# Shaping a nanobody against a CsbD-like protein

The target is a CsbD-like domain-containing protein from Pirellulaceae: MNWKQVKRQWPAVQNGIKRTWGKIDEMDLKMIHGERESFIRILAQRYHYTEAVAETKVDQFVACLQPDNESHQLPSWVSQRLQRCWDHVHFTSRR

The starting binder is a 113-residue nanobody: DVQLQASGGGSVQAGGSLRLSCVASQNVYSFFQTGWYRQVPGSQRERVALIYDGRAYYAGSVEGRFTISRDNAKNSIYLQMNNLKPEDSAVYYCRADTRRDYWGQGTQVTVSS

The predicted pose of the binder on its target:
Amino acid sequence: MNWKQVKRQWPAVQNGIKRTWGKIDEMDLKMIHGERESFIRILAQRYHYTEAVAETKVDQFVACLQPDNESHQLPSWVSQRLQRCWDHVHFTSRR
Amino acid sequence: DVQLQASGGGSVQAGGSLRLSCVASQNVYSFFQTGWYRQVPGSQRERVALIYDGRAYYAGSVEGRFTISRDNAKNSIYLQMNNLKPEDSAVYYCRADTRRDYWGQGTQVTVSS
């Protein structure tokens, strides 16, 4: 997704964030409000990442997002594909 | 570093009001994030009200009843709590976030039915 799509689909993106980063809560999500810079800063603060590391993780996460369209009947394998993308991003970022 | 001292807790009847104060050892506008948390025994601390990037944010359970503010002349952060409910009973902690987390010692709020 791009950041215009992230803002447009913010409720769905929030669910992905909560699944990826358990320390991010509802108040953090309100503070982020679909803004890239806020997402980077808040993630860095909650997880004690450098801003450079947080920027990488945020951009990789957004790159893995599928637009919520729009395809009302996405097959279940689409969800599994997104999960594998998240798992790869998490594993690589831990290193 | 940053020292925080919380006060203003006490006992009050449901529907009552309290104002919590947190005095900081430095300019309260210098914090990346600041605000109030609360904790009931056996539970994790939860966020109640925060100031981030000049804007106030509230937990849904307190929105419309609580107001966070700052007074730089007094190096203080306040939480005005109105229409208190028994479920608001907890130890309230102020927090300042810079490159490190700094916490006040907590102040007890008890709301009776």

The site on the target is mostly helical, pairing hydrophobic M27, M31 and I42 with polar or charged D28, K30, S38, R41, Q45 and R46. Loops contribute D25 and H48. Numbering runs sequentially along each chain, with no antibody scheme.

Nothing here has been made or tested, so all structures and binding effects are predictions. Each trial is compared with the current lead, initially the starting nanobody.

## CDR2 and the methionines

Trial 1 is Y52F/Y57H/Y58Q. The binder's Y52 rests on the target's M31 and I42, Y57 covers M27, K30 and M31, and Y58 grazes M27. The predicted effect is negative. No reliable binding pose emerges, so the loss cannot be traced to any one tyrosine.

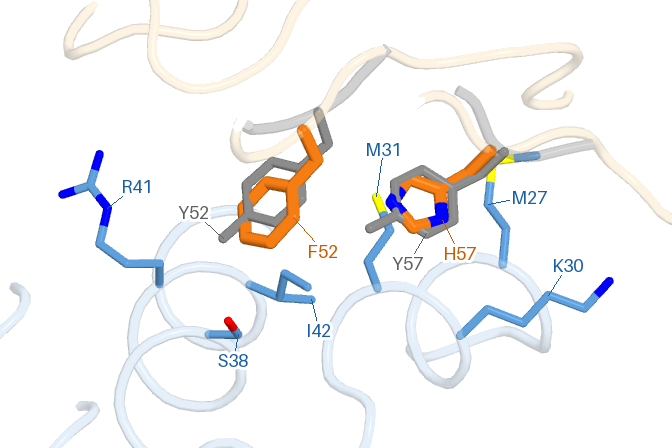
Y52F and Y57H near target M27, K30, M31 and I42, with old side chains in gray, new ones in orange and target residues in blue. Throughout, dashed lines are the polar contacts of just the one model drawn; the text follows the consensus of the predictions, so the two can differ.

Trial 2, Y52E/Y58Q, replaces the binder's ring on target M31 and I42, along with the one brushing M27. It is predicted to diminish binding. The pose is again uncertain, though a charged glutamate is plausibly a poor partner for those greasy side chains.

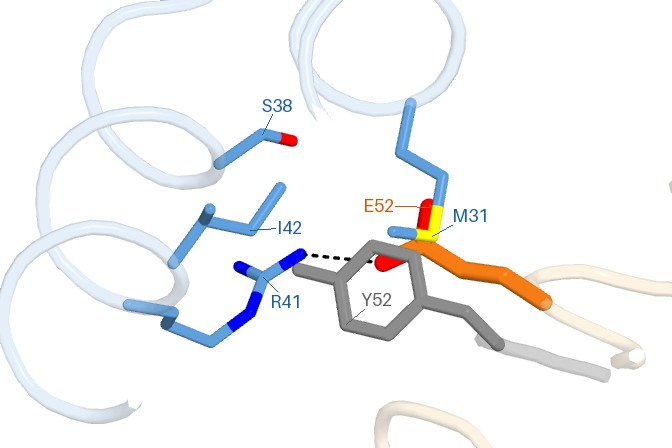
Y52E beside target M31, S38, R41 and I42.

Trial 3, Y57F, takes just the hydroxyl off the binder's ring over target M27, K30 and M31. The mutation is predicted to be tolerated, and the lead stays unchanged. The ring may matter more than its hydroxyl, but without a dependable pose that remains tentative.

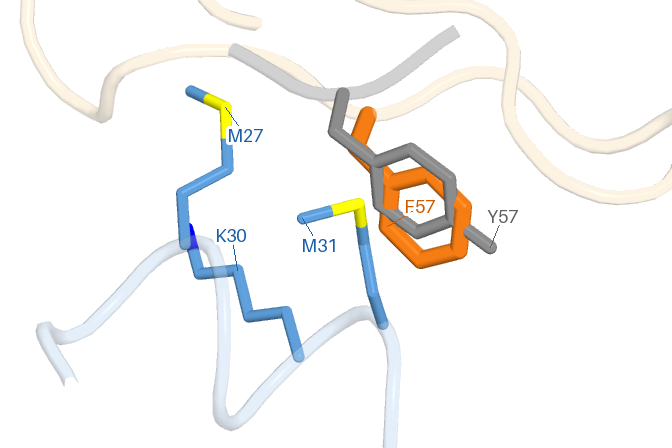
Y57F with target M27, K30 and M31.

## Around the target's Q45

Trial 4 is V28I/D97Y. The binder's V28, in CDR1, has no lasting target contact, while D97, in CDR3, hydrogen-bonds to the target's Q45 and lies against it. The pair is predicted to be advantageous and becomes the current lead. Y97 keeps the packing without the hydrogen bond, and I28 stays off the target. A broad ring against Q45 may explain the gain, although neither mutation is tried alone.

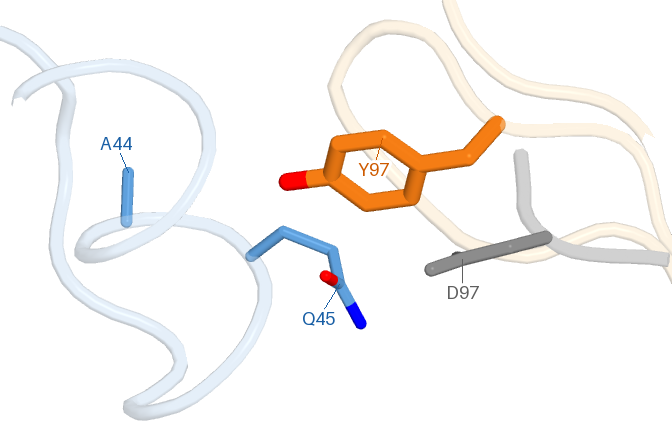
D97Y next to target A44 and Q45.

In trial 5, Y97L puts leucine in place of the binder's ring on target Q45. The result is a predicted loss. Leucine still reaches Q45, so the contacts say little, but a flat ring may fit the glutamine better than a branched chain.

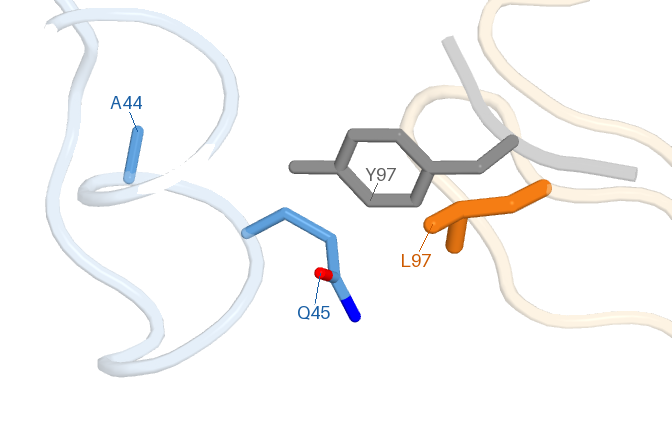
Y97L next to target A44 and Q45.

Trial 6, Q33I, alters a CDR1 residue that only skims the target's M31, I42 and Q45. It is predicted to boost binding and joins the lead. I33 settles against Q45, and the binder's R95 gains a hydrogen bond to the same residue. A compact hydrophobic side chain probably fills this partly greasy spot better than a flexible amide.

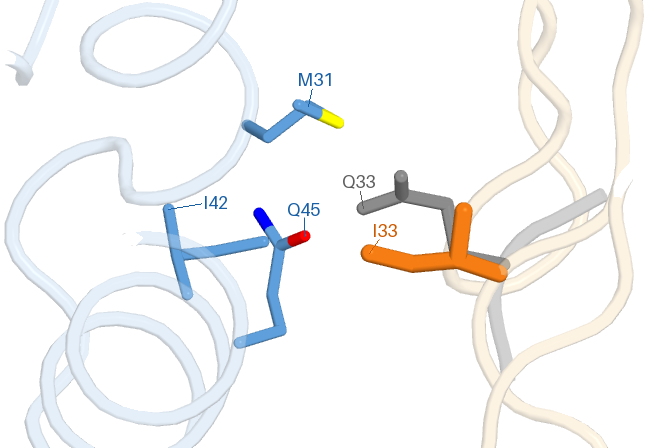
Q33I among target M31, I42 and Q45.

## The aromatic residues and their neighbors

Trial 7 is F32Q/Y52V/Y97F. In the current lead, F32 leans on the target's R41 and Y97 on Q45, while Y52 touches M31, S38 and I42 and hydrogen-bonds to S38. The combination is predicted to be severely damaging. No convincing pose remains, perhaps because removing two rings strips away too much contact surface.

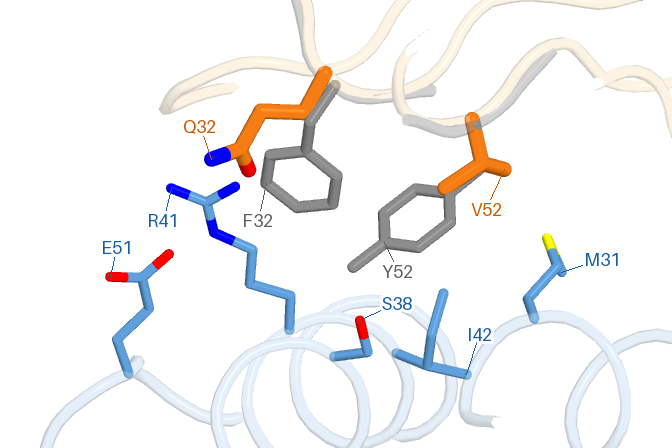
Y52V and F32Q near target M31, S38, R41 and I42, with the variant laid onto the earlier design's pose.

Trial 8, I33A/Y97D, changes two binder residues that press on target Q45. The predicted effect is strongly negative. A33 loses steady contact, D97 hardly reaches Q45, and R95 gives up its hydrogen bond. The binder's F32 picks up target I42, but that apparently cannot make up for the thinner cover around Q45.

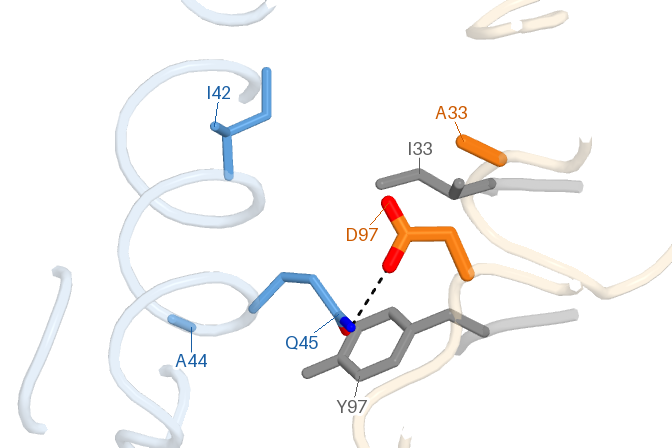
Y97D and I33A with target I42, A44 and Q45.

Trial 9, F32L/Y97D, exchanges the binder's rings on target R41 and Q45. It is predicted to be harmful. L32 touches both residues, and D97 contacts Q45 with a backbone hydrogen bond. However, I33 shifts from Q45 to M31, and R95 loses its bond to Q45. Leucine may lie less well along an arginine than phenylalanine does, but the two mutations share the result.

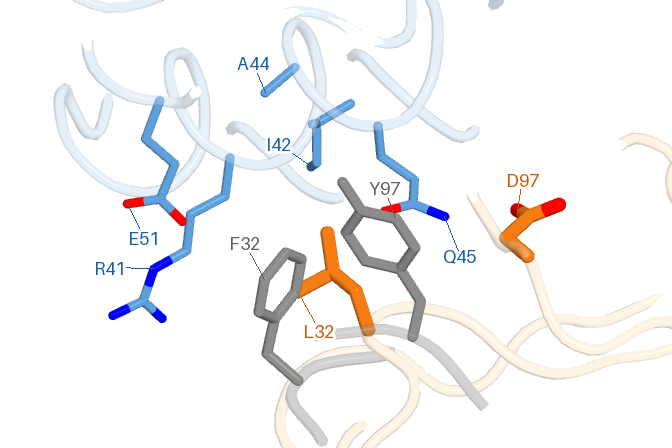
F32L and Y97D near target R41, I42 and Q45.

## Across CDR2 and CDR3

Trial 10 is L50G/Y97D/D101G. The binder's L50 sits on the target's M27 and M31, Y97 sits on Q45, and D101 just brushes H48. Together they give a predicted gain, and all three enter the lead.

D97 now hydrogen-bonds to the target's Q45 and forms a salt bridge with R46, while both glycines make only faint contact. The binder's I33 moves from Q45 onto M31 and I42, and F32 adds Q45. Meanwhile Y52 leaves I42 and R95 loses its hydrogen bond. Since Y97D also appears in two predicted losses, its setting seems important: the glycines may let the nanobody reseat so that the aspartate reaches R46.

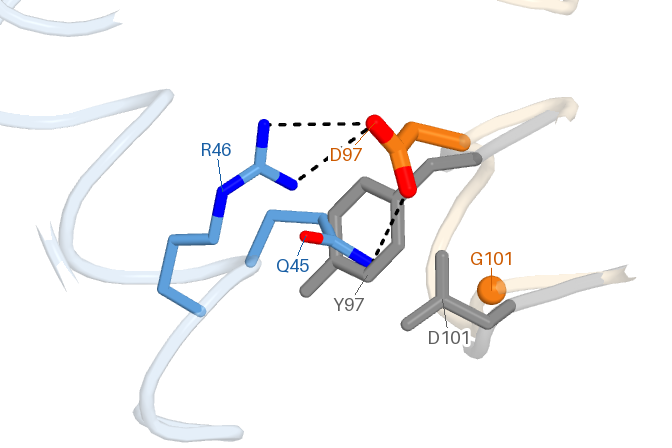
Y97D and D101G with target Q45 and R46, the old binder laid onto the new pose.

Trial 11 is Y52I/R99N. The binder's Y52 lies on target M31 and hydrogen-bonds to S38, while R99 lightly touches Q45 and H48. The pair is predicted to diminish binding sharply, and no trustworthy pose is found. Isoleucine offers neither ring nor hydroxyl, which makes it the likelier cause, though R99N may contribute.

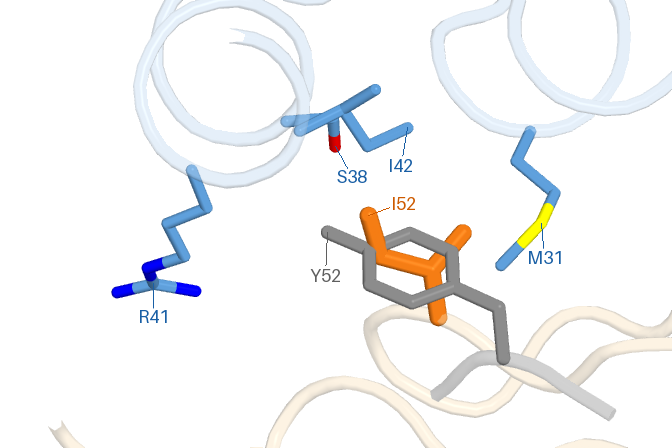
Y52I beside target M31, S38, R41 and I42.

Trial 12, Y58L, changes a binder residue at the fringe of target M27 and K30. It is predicted to be harmless but brings no gain, so the lead keeps Y58. Leucine makes the same glancing contacts, suggesting that little depends on this ring.

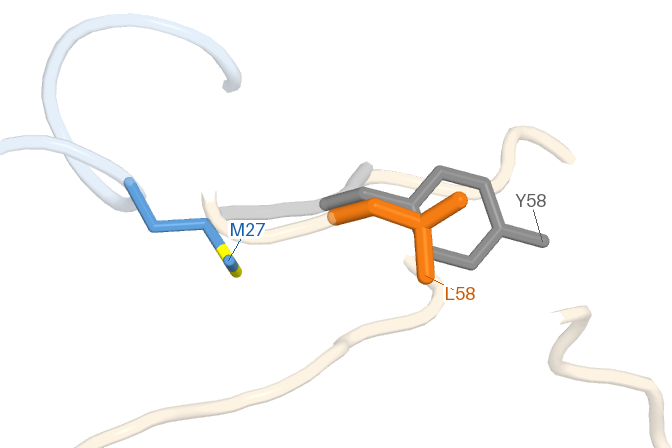
Y58L near target M27.

## Facing the target's Q45 and R46

Trial 13 is R95K/T98E. The binder's R95 sits near the target's like-charged R46, and T98 grazes Q45. A large predicted loss follows. E98 gains a salt bridge to R46 and a backbone hydrogen bond to Q45, but K95 has no steady contact, and both F32 and D97 stop packing on Q45. The new bonds may come at the expense of a better overall fit.

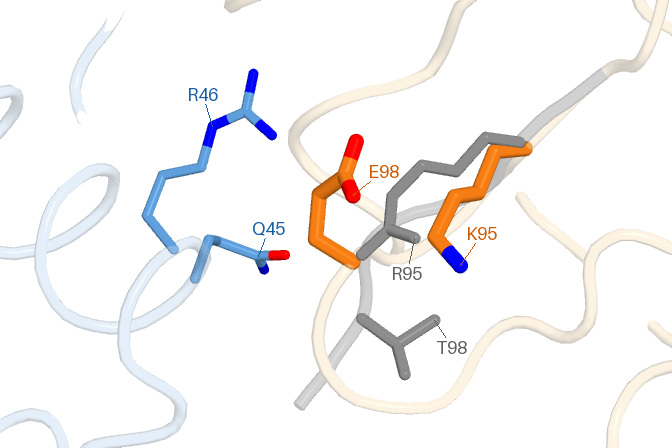
T98E and R95K with target Q45 and R46, the old binder laid onto the new pose.

Trial 14, G101H, adds a side chain where the binder only just meets target Q45. The predicted effect is negative. H101 hydrogen-bonds to Q45, including its backbone, but D97 loses its own bond there and I33 leaves target I42. Histidine seems to compete for a partner that is already well served.

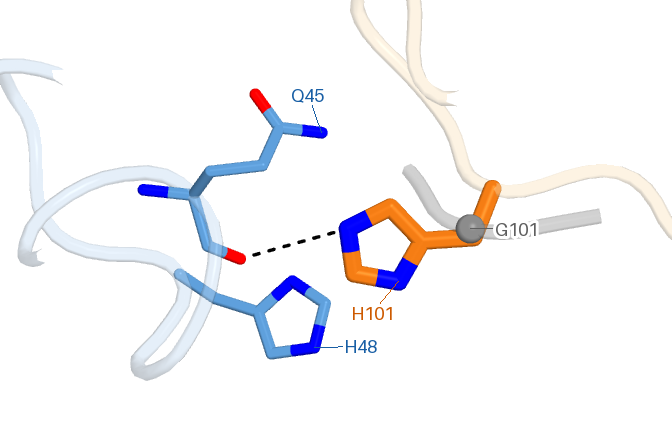
G101H with target Q45 and H48.

Trial 15, Y52F/R95N, removes the binder's hydroxyl bonded to target S38 and its positive charge near R46. It is predicted to be very damaging. F52 spreads over M31, S38, R41 and I42 without the hydrogen bond, N95 makes no lasting contact, and F32 and D97 lose their hold on Q45. Either mutation could be responsible. As in trial 13, replacing R95 accompanies weaker packing by those two residues, hinting that it supports them.

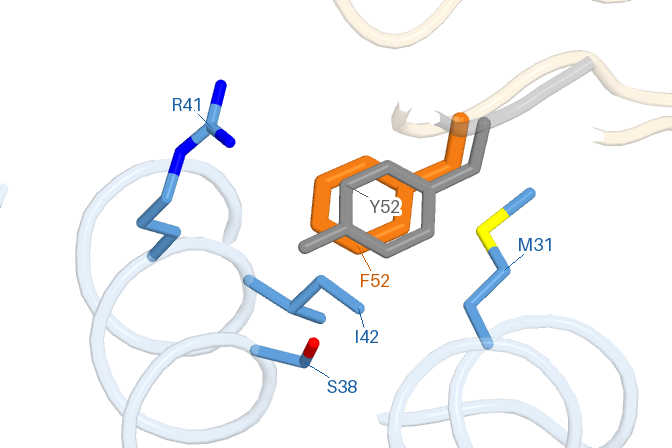
Y52F beside target M31, S38, R41 and I42.

Trial 16, D97G, deletes the binder side chain that hydrogen-bonds to target Q45 and pairs with R46. It is predicted to be highly harmful. G97 scarcely meets Q45, and I33 replaces F32 against that residue. This single mutation suggests that the aspartate anchors the lead's pose, though glycine may also loosen the loop.

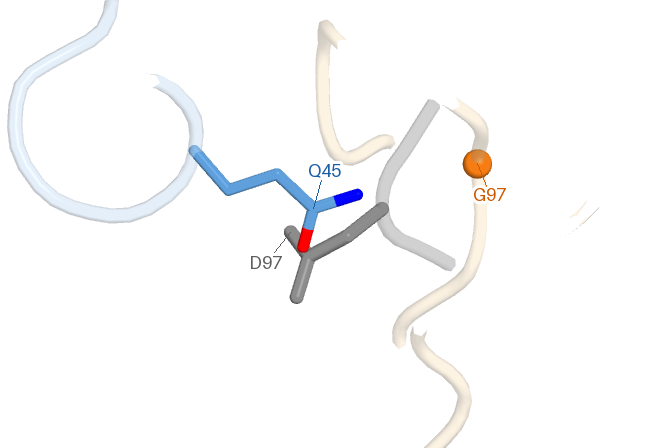
D97G near target Q45, the old binder laid onto the new pose.

## What this target wants

The best design comes from trial 10 and carries V28I/Q33I/L50G/D101G, with D97 back as it began. It is predicted to bind far better than the start, with moderate confidence in the modelled interface.

Its sequence is: DVQLQASGGGSVQAGGSLRLSCVASQNIYSFFITGWYRQVPGSQRERVAGIYDGRAYYAGSVEGRFTISRDNAKNSIYLQMNNLKPEDSAVYYCRADTRRGYWGQGTQVTVSS

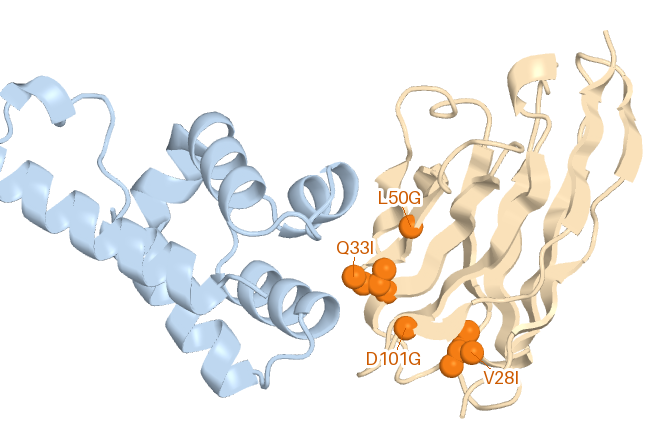
The final complex, with the target in pale blue, the binder in pale orange and side chains that differ from the start as orange spheres.

The predictions favor hydrophobic and aromatic cover along the target's helices. The binder's I33 meets M31 and I42, F32 spans R41, I42 and Q45, and a ring at 57 covers M27, K30 and M31. Tyrosine at 52 supplies both packing on M31 and a hydrogen bond to S38. Every variant replacing it fares worse in the predictions, though each also carries other mutations.

Charge pairs flank this patch. The binder's framework R47, never mutated here, forms salt bridges with the target's D25 and D28. With glycines at binder positions 50 and 101, the predictions favor D97 engaging the target's Q45 and R46. Binder position 58 appears to accept leucine.

The predictions argue against stripping the side chain from 97, placing histidine at 101, or combinations that shrink I33 or replace F32 or R95, despite the like charge near R95. Extra polar contacts to the target's Q45 and R46 are not favored when they disturb the ones already there.